The target is a BadM/Rrf2 family transcriptional regulator from the Terrabacteria group.

Target sequence: MQLNKTTDYAVRIVMFLSQQNDIVTSEEISEATQVSKNYIMRILRKLSKAGLLKMVRGTKGGFQVAKPADEISLYDVIVIMEPTIQINPCLEDEEDCSLYATGSCPVRRFYLSLQEELESKLKSTTIEKLKNSGGGVRYLDSS

Starting nanobody, numbered sequentially like the target: QVQLQESGGGLVQPGGSLRLSCAASGTTLRFSAMGWYRQAPGKERELVASIDEYGDTRYAESVEGRFTISRDNVKNTLYLQMNSLKPEDTAMYYCRDLWLRSWGQGTQVTVSS

Here is the predicted structure of the unmutated complex.
């Protein structure tokens, strides 16, 4: 599984908005996150339709998070933005399984266990936890 | 508390150059998304250039190729190098921390013959 770039943008948008006290326009979100205007509205609408953001109309309109940062997980964002979060096609449909597994395939059972651990980790990783783990140090230093 | 102080503005002839500086305290620019905005008389503030926490830069179309945003992490200072200045670049220029949404006080740039 490799997350789409738009999913990374969505996480960045949610991280930004979770730190704001007020409604923020799509233009200001684009400027702060460097997500282009071409992508920003699609992502904002998708997150709003799913209930993670509130869209406020009007001349003072914009976006804000619909929940506190400790109630939004990486799982919540990823499942909105990704067509699938399954690590292997065998977990979605047995007919798509290149292992040709039927019944109790031990490799498929192992993948299922690994998938459950992945989802559990994503669900426990809230935006609040990510904000608190930042510490001002960057993983990708431009040295 | 974040404080941003711009300097380096002034009067310059068309085609000239200026380098704006923004000294920051209360925040570490290395880890911040920063921007330069400008406001001409009677107009709204507009983003001119930005640099994110990874060092990726973006520019308004009107200044691309002429302006360069950069930062010096040792001096905790944001820069805007402005080359080939035009009269329409005349504005008050502001430094901003984009995530804290805090502003500097501004420095005037005037391009006239």
């Amino acid at each position: 599984m490799q997350l789409n770039k738009t999913t990374d943008y969505a996480v960045r948008i949610v991280m930004f908005l979770s730190q704001q006290n007020d409604i923020v326009t799509s233009e200001e979100i684009s400027e702060a996150t460097q997500v282009s205007k071409n992508y920003i509205m699609r992502i904002l609408r998708k997150l709003s339709k799913a209930g993670l953001l509130k869209m406020v109309r009007g001349t003072k309109g914009g976006f804000q998070v619909a929940k506190p940062a400790d109630e939004i997980s990486l799982y919540d964002v990823i499942v909105i933005m990704e067509p699938t979060i399954q690590i292997n096609p065998c977990l979605e449909d047995e007919e798509d399984c290149s292992l040709y597994a039927t019944g109790s395939c031990p490799v498929r059972r192992f993948y299922l266990s690994l998938q459950e651990e992945l989802e559990s980790k994503l669900k426990s990783t809230t935006i609040e936890k990510l904000k608190n783990s930042g510490g001002g140090v960057r993983y990708l230093d431009s040295s | 508390q974040v404080q941003l102080q711009e300097s380096g503005g002034g009067l310059v002839q068309p085609g000239g150059s200026l380098r704006l500086s923004c000294a920051a305290s209360g925040t570490t620019l290395r880890f911040s998304a920063m921007g330069w905005y400008r406001q001409a008389p009677g107009k709204e503030r507009e983003l001119v250039a930005s640099i994110d926490e990874y060092g990726d830069t973006r520019y308004a179309e009107s200044v691309e190729g002429r302006f360069t945003i950069s930062r010096d992490n040792v001096k905790n200072t944001l820069y805007l190098q402005m080359n080939s200045l035009k009269p329409e670049d005349t504005a008050m220029y502001y430094c901003r921390d984009l995530w804290l949404r805090s502003w500097g006080q501004g420095t005037q740039v005037t391009v006239s013959s």

All structures and binding effects here, however plausible, are computed rather than measured.

## Positions 31 and 98

I'm considering a nanobody variant with tryptophan in place of Phe31 and tyrosine in place of Leu98. Does it bind better or worse than its parent, the starting design?

Far worse, by prediction. Phe31 rests against target Gly136 and Leu98 against target Ala32. The variant has no reliable placement, perhaps because one larger ring or both cannot fit.

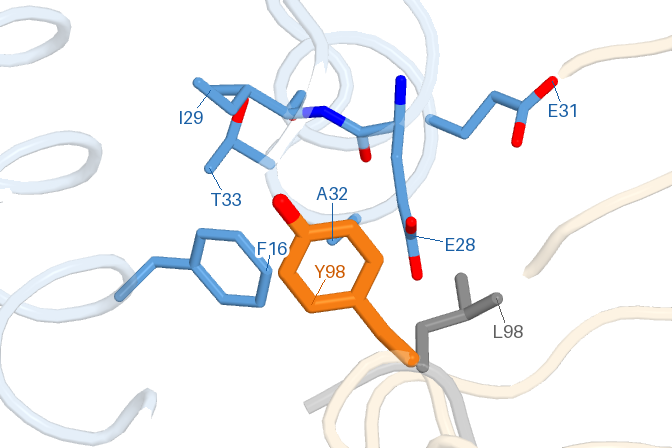
Tyrosine in place of Leu98, overlaid on the parent's pose near target Glu31 and Ala32, with the old side chain gray, the new orange and target residues blue. Dashes in these pictures mark polar contacts in a single prediction; some don't hold up in repeat predictions, and the text doesn't count them.

## Positions 53 and 96

How do lysine in place of Glu53 and tyrosine in place of Arg96 affect the favourability of binding?

Its computed value falls sharply, and no dependable pose emerges. Glu53 has no steady contact here, but Arg96 forms a salt bridge with target Glu28 that neutral tyrosine cannot reproduce. Either substitution could contribute.

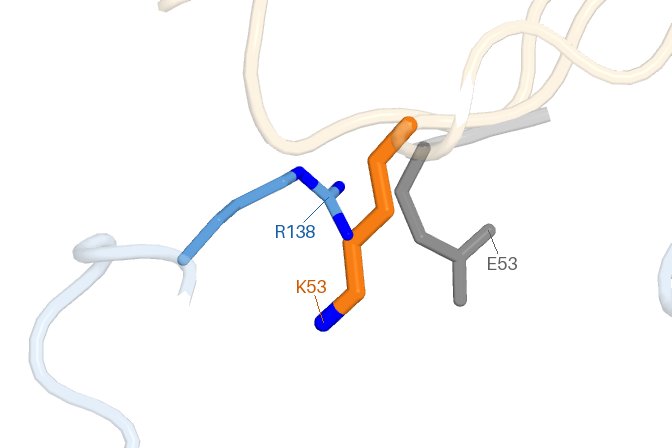
Lysine in place of Glu53, overlaid on the parent's pose near target Arg138.

## Positions 30 and 52

What would you expect from asparagine in place of Arg30 and serine in place of Asp52?

Probably little change in binding, so the parent stays. Position 30 makes no lasting contact either way, and serine sits against target Gln34 as aspartate does. Binder Asp56 loses its backbone hydrogen bond to Gln34 while binder Arg58 gains a bond to the backbone of target Ser30, possibly an even trade.

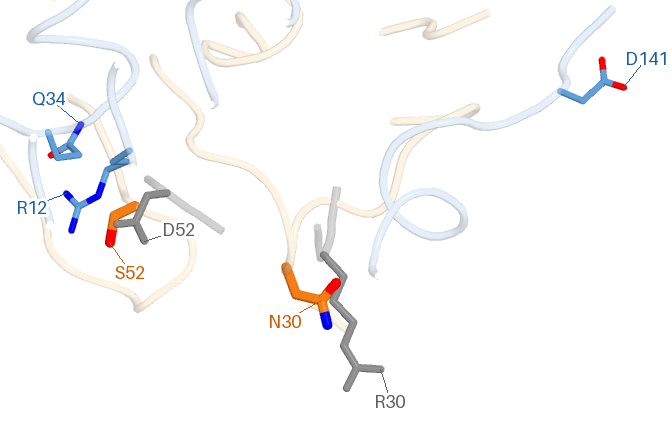
Serine in place of Asp52 and asparagine in place of Arg30, with target Arg12, Gln34 and Asp141.

## Position 52

Does asparagine in place of Asp52 enhance affinity over the parent?

No, predicted affinity is diminished. Aspartate lies against target Gln34, whereas the variant's placement is uncertain. The substitution removes a charge while keeping nearly the same shape, and the contacts do not explain the loss.

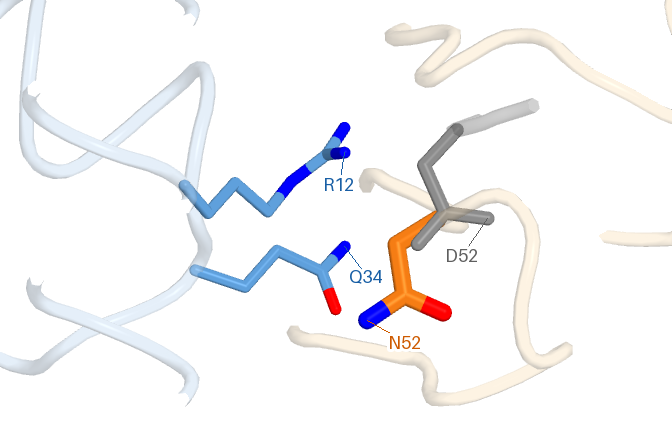
Asparagine in place of Asp52, with target Arg12 and Gln34.

## Positions 51 and 58

I plan to introduce serine in place of both Ile51 and Arg58. What happens to binding?

It is predicted to decrease, with no trustworthy pose. Ile51 only grazes target Gln34, but Arg58 lies along that residue and hydrogen-bonds to its backbone. Serine is probably too short to do the same, though losing Ile51 might also unsettle the CDR2 loop.

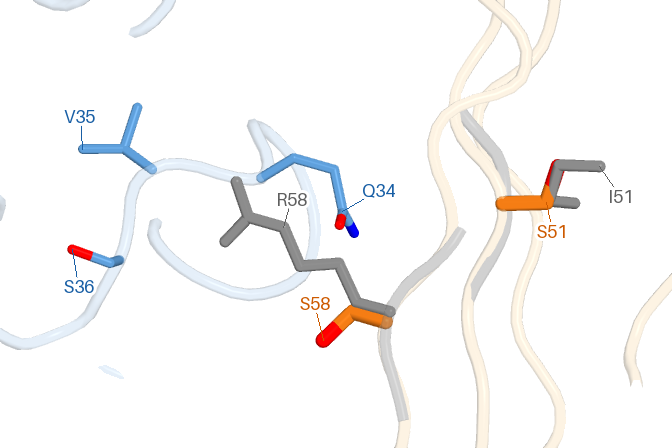
Serines in place of Ile51 and Arg58, near target Gln34, Val35 and Ser36.

## Positions 31 and 52

So if I put lysine in place of Phe31 and asparagine in place of Asp52, does binding go down?

No, predicted binding rises greatly, and this variant becomes the parent. Position 31 trades target Gly136 for packing against target Tyr139. Asn52, whose amide can donate as well as accept, adds a hydrogen bond to target Gln34, and binder Trp99 now reaches target Arg12. Since asparagine alone fares worse, the lysine matters, but whether it needs the asparagine is untested.

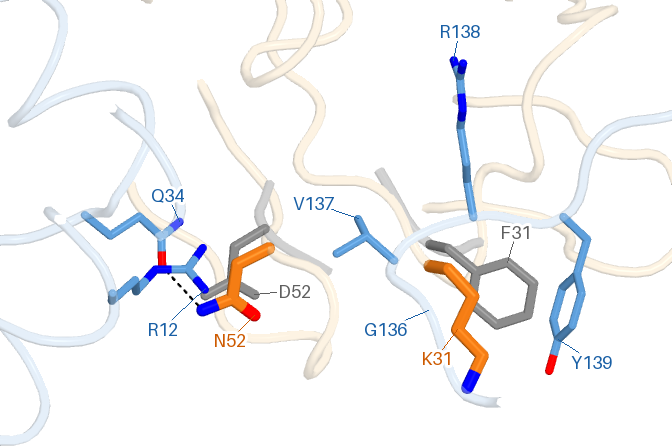
Lysine in place of Phe31 and asparagine in place of Asp52, with target Gln34, Gly136 and Tyr139.

## Position 28

Would a variant with isoleucine in place of Thr28 bind better or worse?

Neither; predicted binding is about the same, and the parent stays. Threonine has no steady contact, and isoleucine merely brushes target Arg138 and Leu140, probably burying too little surface to matter.

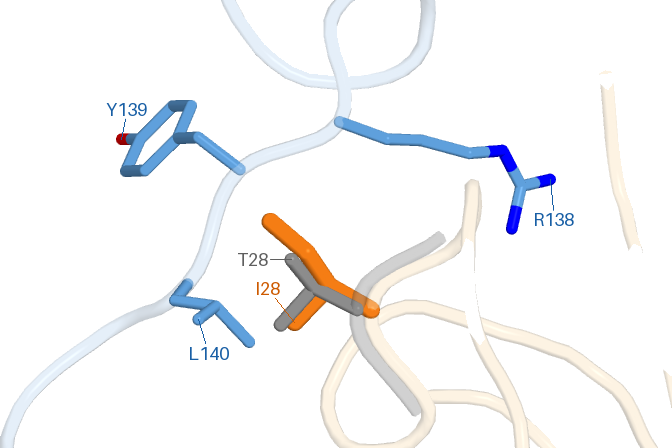
Isoleucine in place of Thr28, near target Arg138, Tyr139 and Leu140.

## Position 33

How does valine in place of Ala33 affect the favourability of binding?

It goes up in the model, making this the new parent. Alanine just reaches target Ala32; valine also skims target Arg12, and binder Leu98 gains packing against target Glu31. The extra bulk may make the interface slightly snugger.

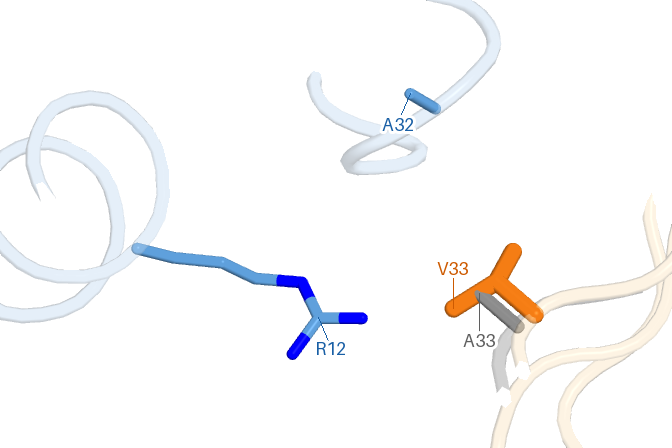
Valine in place of Ala33, with target Arg12 and Ala32.

## Positions 53 and 101

What should tyrosine in place of Glu53 and lysine in place of Arg101 do to binding strength?

Probably weaken it greatly, and the variant finds no reliable pose. In this parent Glu53 forms a salt bridge with target Arg12, and Arg101 with target Asp22 and Glu28. Tyrosine lacks the negative charge, while lysine keeps the positive one but may span the acids less well than arginine's broad tip.

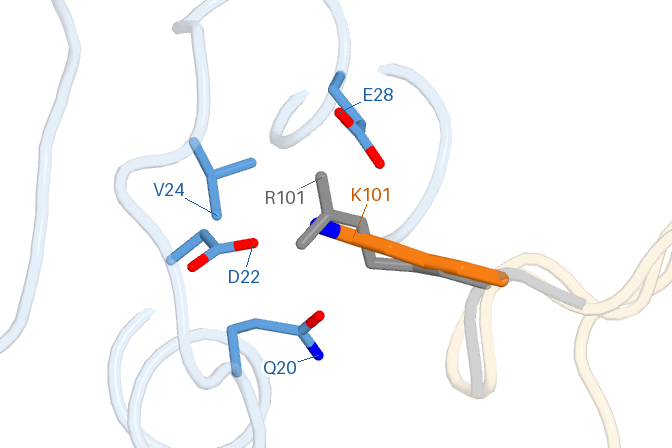
Lysine in place of Arg101, near target Asp22 and Glu28.

## Positions 53 and 99

Do valine in place of Glu53 and methionine in place of Trp99 enhance affinity?

No, modelled affinity is greatly diminished. Valine gives up the salt bridge to target Arg12 and only grazes target Val137. Trp99 covers target Arg12, Met15, Phe16, Gln19 and Ala32; of these, methionine retains only Phe16, turning to target Val137 and Tyr139. The backbone bond to target Gln20 survives, but the bond to Ala32's backbone goes. Both the charge and the broad ring may be missed.

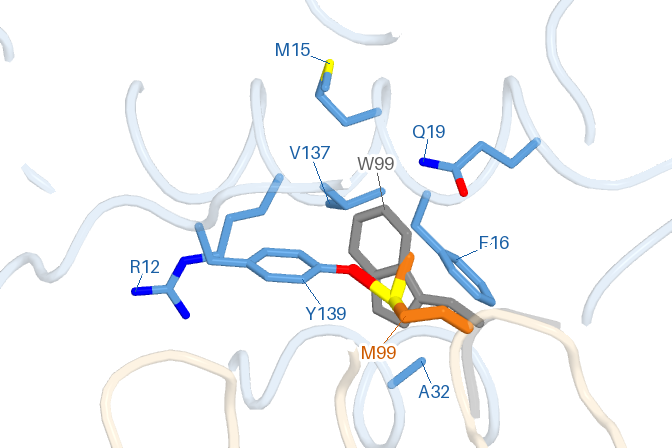
Methionine in place of Trp99, with target Met15, Phe16, Ala32 and Tyr139.

## Positions 52 and 96

I plan to use threonine in place of Asn52 and histidine in place of Arg96. What happens to binding?

Predicted binding decreases steeply. Threonine still touches target Gln34 but makes no hydrogen bond, and the shorter, mostly neutral histidine loses target Glu28. Binder Ser50 and Asp56 also lose their bonds to Gln34, and Glu53 its bridge to target Arg12, suggesting a wider loosening.

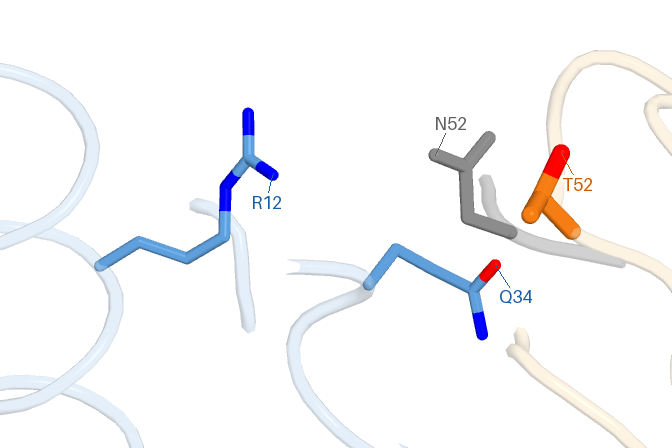
Threonine in place of Asn52, with target Arg12 and Gln34.

## Positions 50 and 101

So with tyrosine in place of Ser50 and leucine in place of Arg101, does binding go down?

Yes, it is predicted to drop heavily, leaving no credible pose. Ser50 hydrogen-bonds to target Gln34, where a bulky ring may not fit. Leucine cannot replace Arg101's salt bridges to target Asp22 and Glu28.

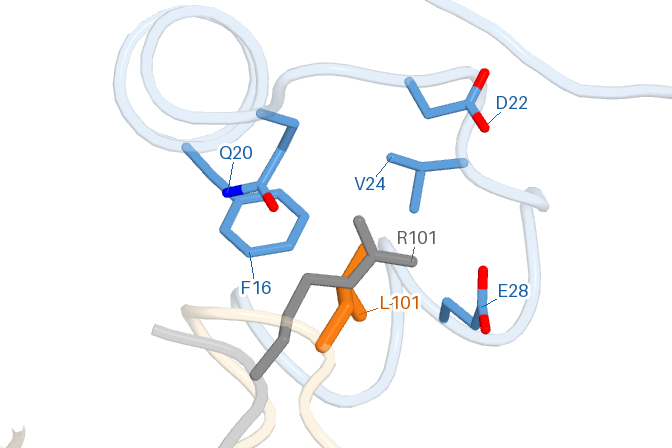
Leucine in place of Arg101, near target Asp22, Val24 and Glu28.

## Positions 27 and 31

Is binding better or worse with phenylalanine in place of Thr27 and tyrosine in place of Lys31?

About the same by prediction, so neither is kept. Position 27 has no steady contact either way. In this parent Lys31 only skims target Gly136 and Arg138, and tyrosine just brushes target Asp141, so little seems at stake.

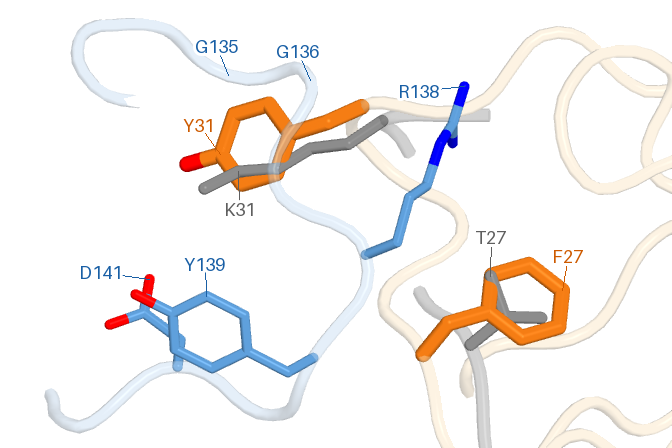
Phenylalanine in place of Thr27 and tyrosine in place of Lys31, with target Gly136, Arg138 and Asp141.

## Position 33

How does threonine in place of Val33 affect the favourability of binding?

It is essentially unaffected in the model, and valine stays. Valine lightly touches target Arg12 and Ala32, while threonine presses against Ala32 and hydrogen-bonds to its backbone as the pose shifts. The new bond may only repay the cost of taking a hydroxyl out of water.

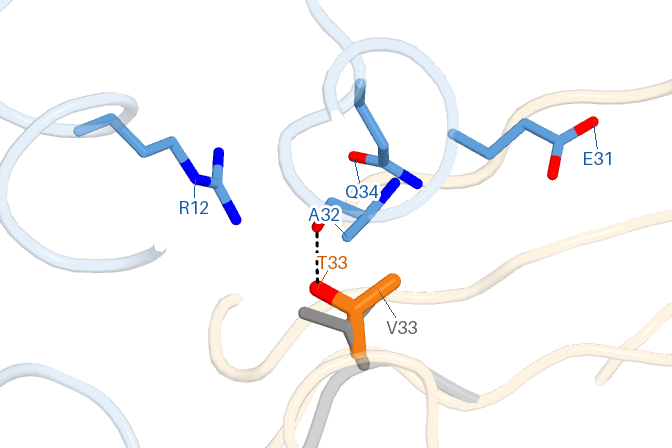
Threonine in place of Val33, with target Arg12 and Ala32.

## Positions 29 and 100

What would you expect isoleucine in place of Leu29 and lysine in place of Leu100 to do to binding?

Probably strengthen it, and both pass into the parent. Position 29 has no steady contact before or after, and lysine gives up Leu100's faint touch on target Leu140. The contacts do not explain the gain, and neither substitution is tested alone.

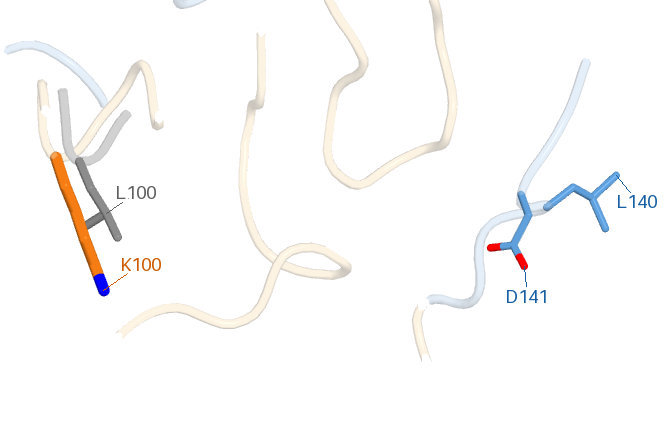
Lysine in place of Leu100, near target Leu140 and Asp141.

## Positions 52 and 98

Do valine in place of Asn52 and threonine in place of Leu98 enhance affinity?

No, predicted affinity is much diminished. Valine touches target Gln34 but cannot hydrogen-bond through its side chain, while threonine keeps leucine's contacts with target Glu31 and Ala32. The pose shifts: binder Val33 meets Gln34 and Arg101 meets target Val24, but binder Leu47 leaves Glu31, Ser50 loses Gln34 and Glu53 loses target Arg12. The added packing apparently cannot compensate.

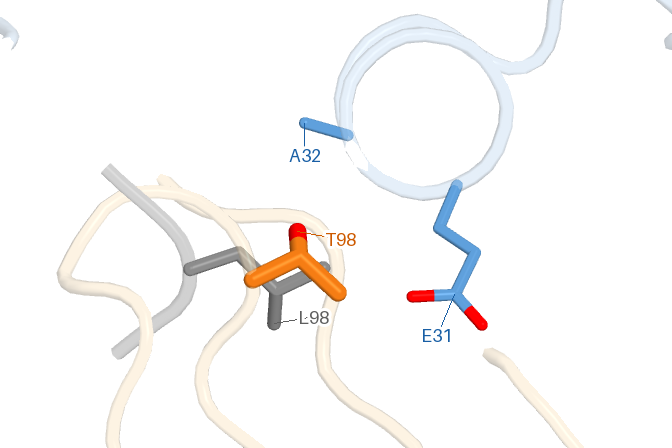
Threonine in place of Leu98, with target Glu31 and Ala32.

## What the target wants

The best design carries Ile29, Lys31, Val33, Asn52 and Lys100, and is predicted to bind far better than the start, with a confident interface.

Its sequence: QVQLQESGGGLVQPGGSLRLSCAASGTTIRKSVMGWYRQAPGKERELVASINEYGDTRYAESVEGRFTISRDNVKNTLYLQMNSLKPEDTAMYYCRDLWKRSWGQGTQVTVSS

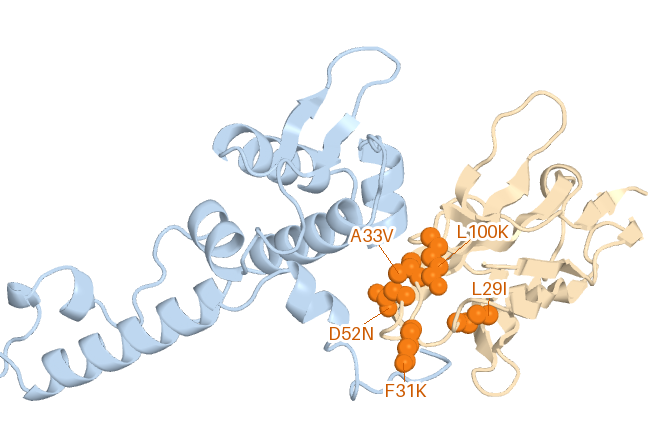
The final complex, target pale blue and binder pale orange, with side chains that differ from the start as orange spheres.

The predictions favor a broad aromatic at binder position 99, where tryptophan covers the target's helical surface around Met15, Phe16 and Ala32. Beside it, Leu98, Leu47 and Tyr37 meet target Glu31, the tyrosine also hydrogen-bonding to it. They favor complementary charges too: arginines at 96 and 101 for target Glu28, and glutamate at 53 for target Arg12.

Target Gln34 appears to want polar partners, supplied by Ser50, Asn52 and the Asp56 backbone, with Arg58 alongside. Asn52's advantage appears only when it arrives with Lys31. Valine or threonine suits position 33, and binder Tyr54 and Asn73 reach target Val137 and Asp141.

The predictions discourage disturbing the charge pairs, shrinking Trp99 or removing hydrogen bonds to Gln34, though most of that evidence comes from paired substitutions. Added bulk at peripheral positions 27 and 28 brings no evident gain.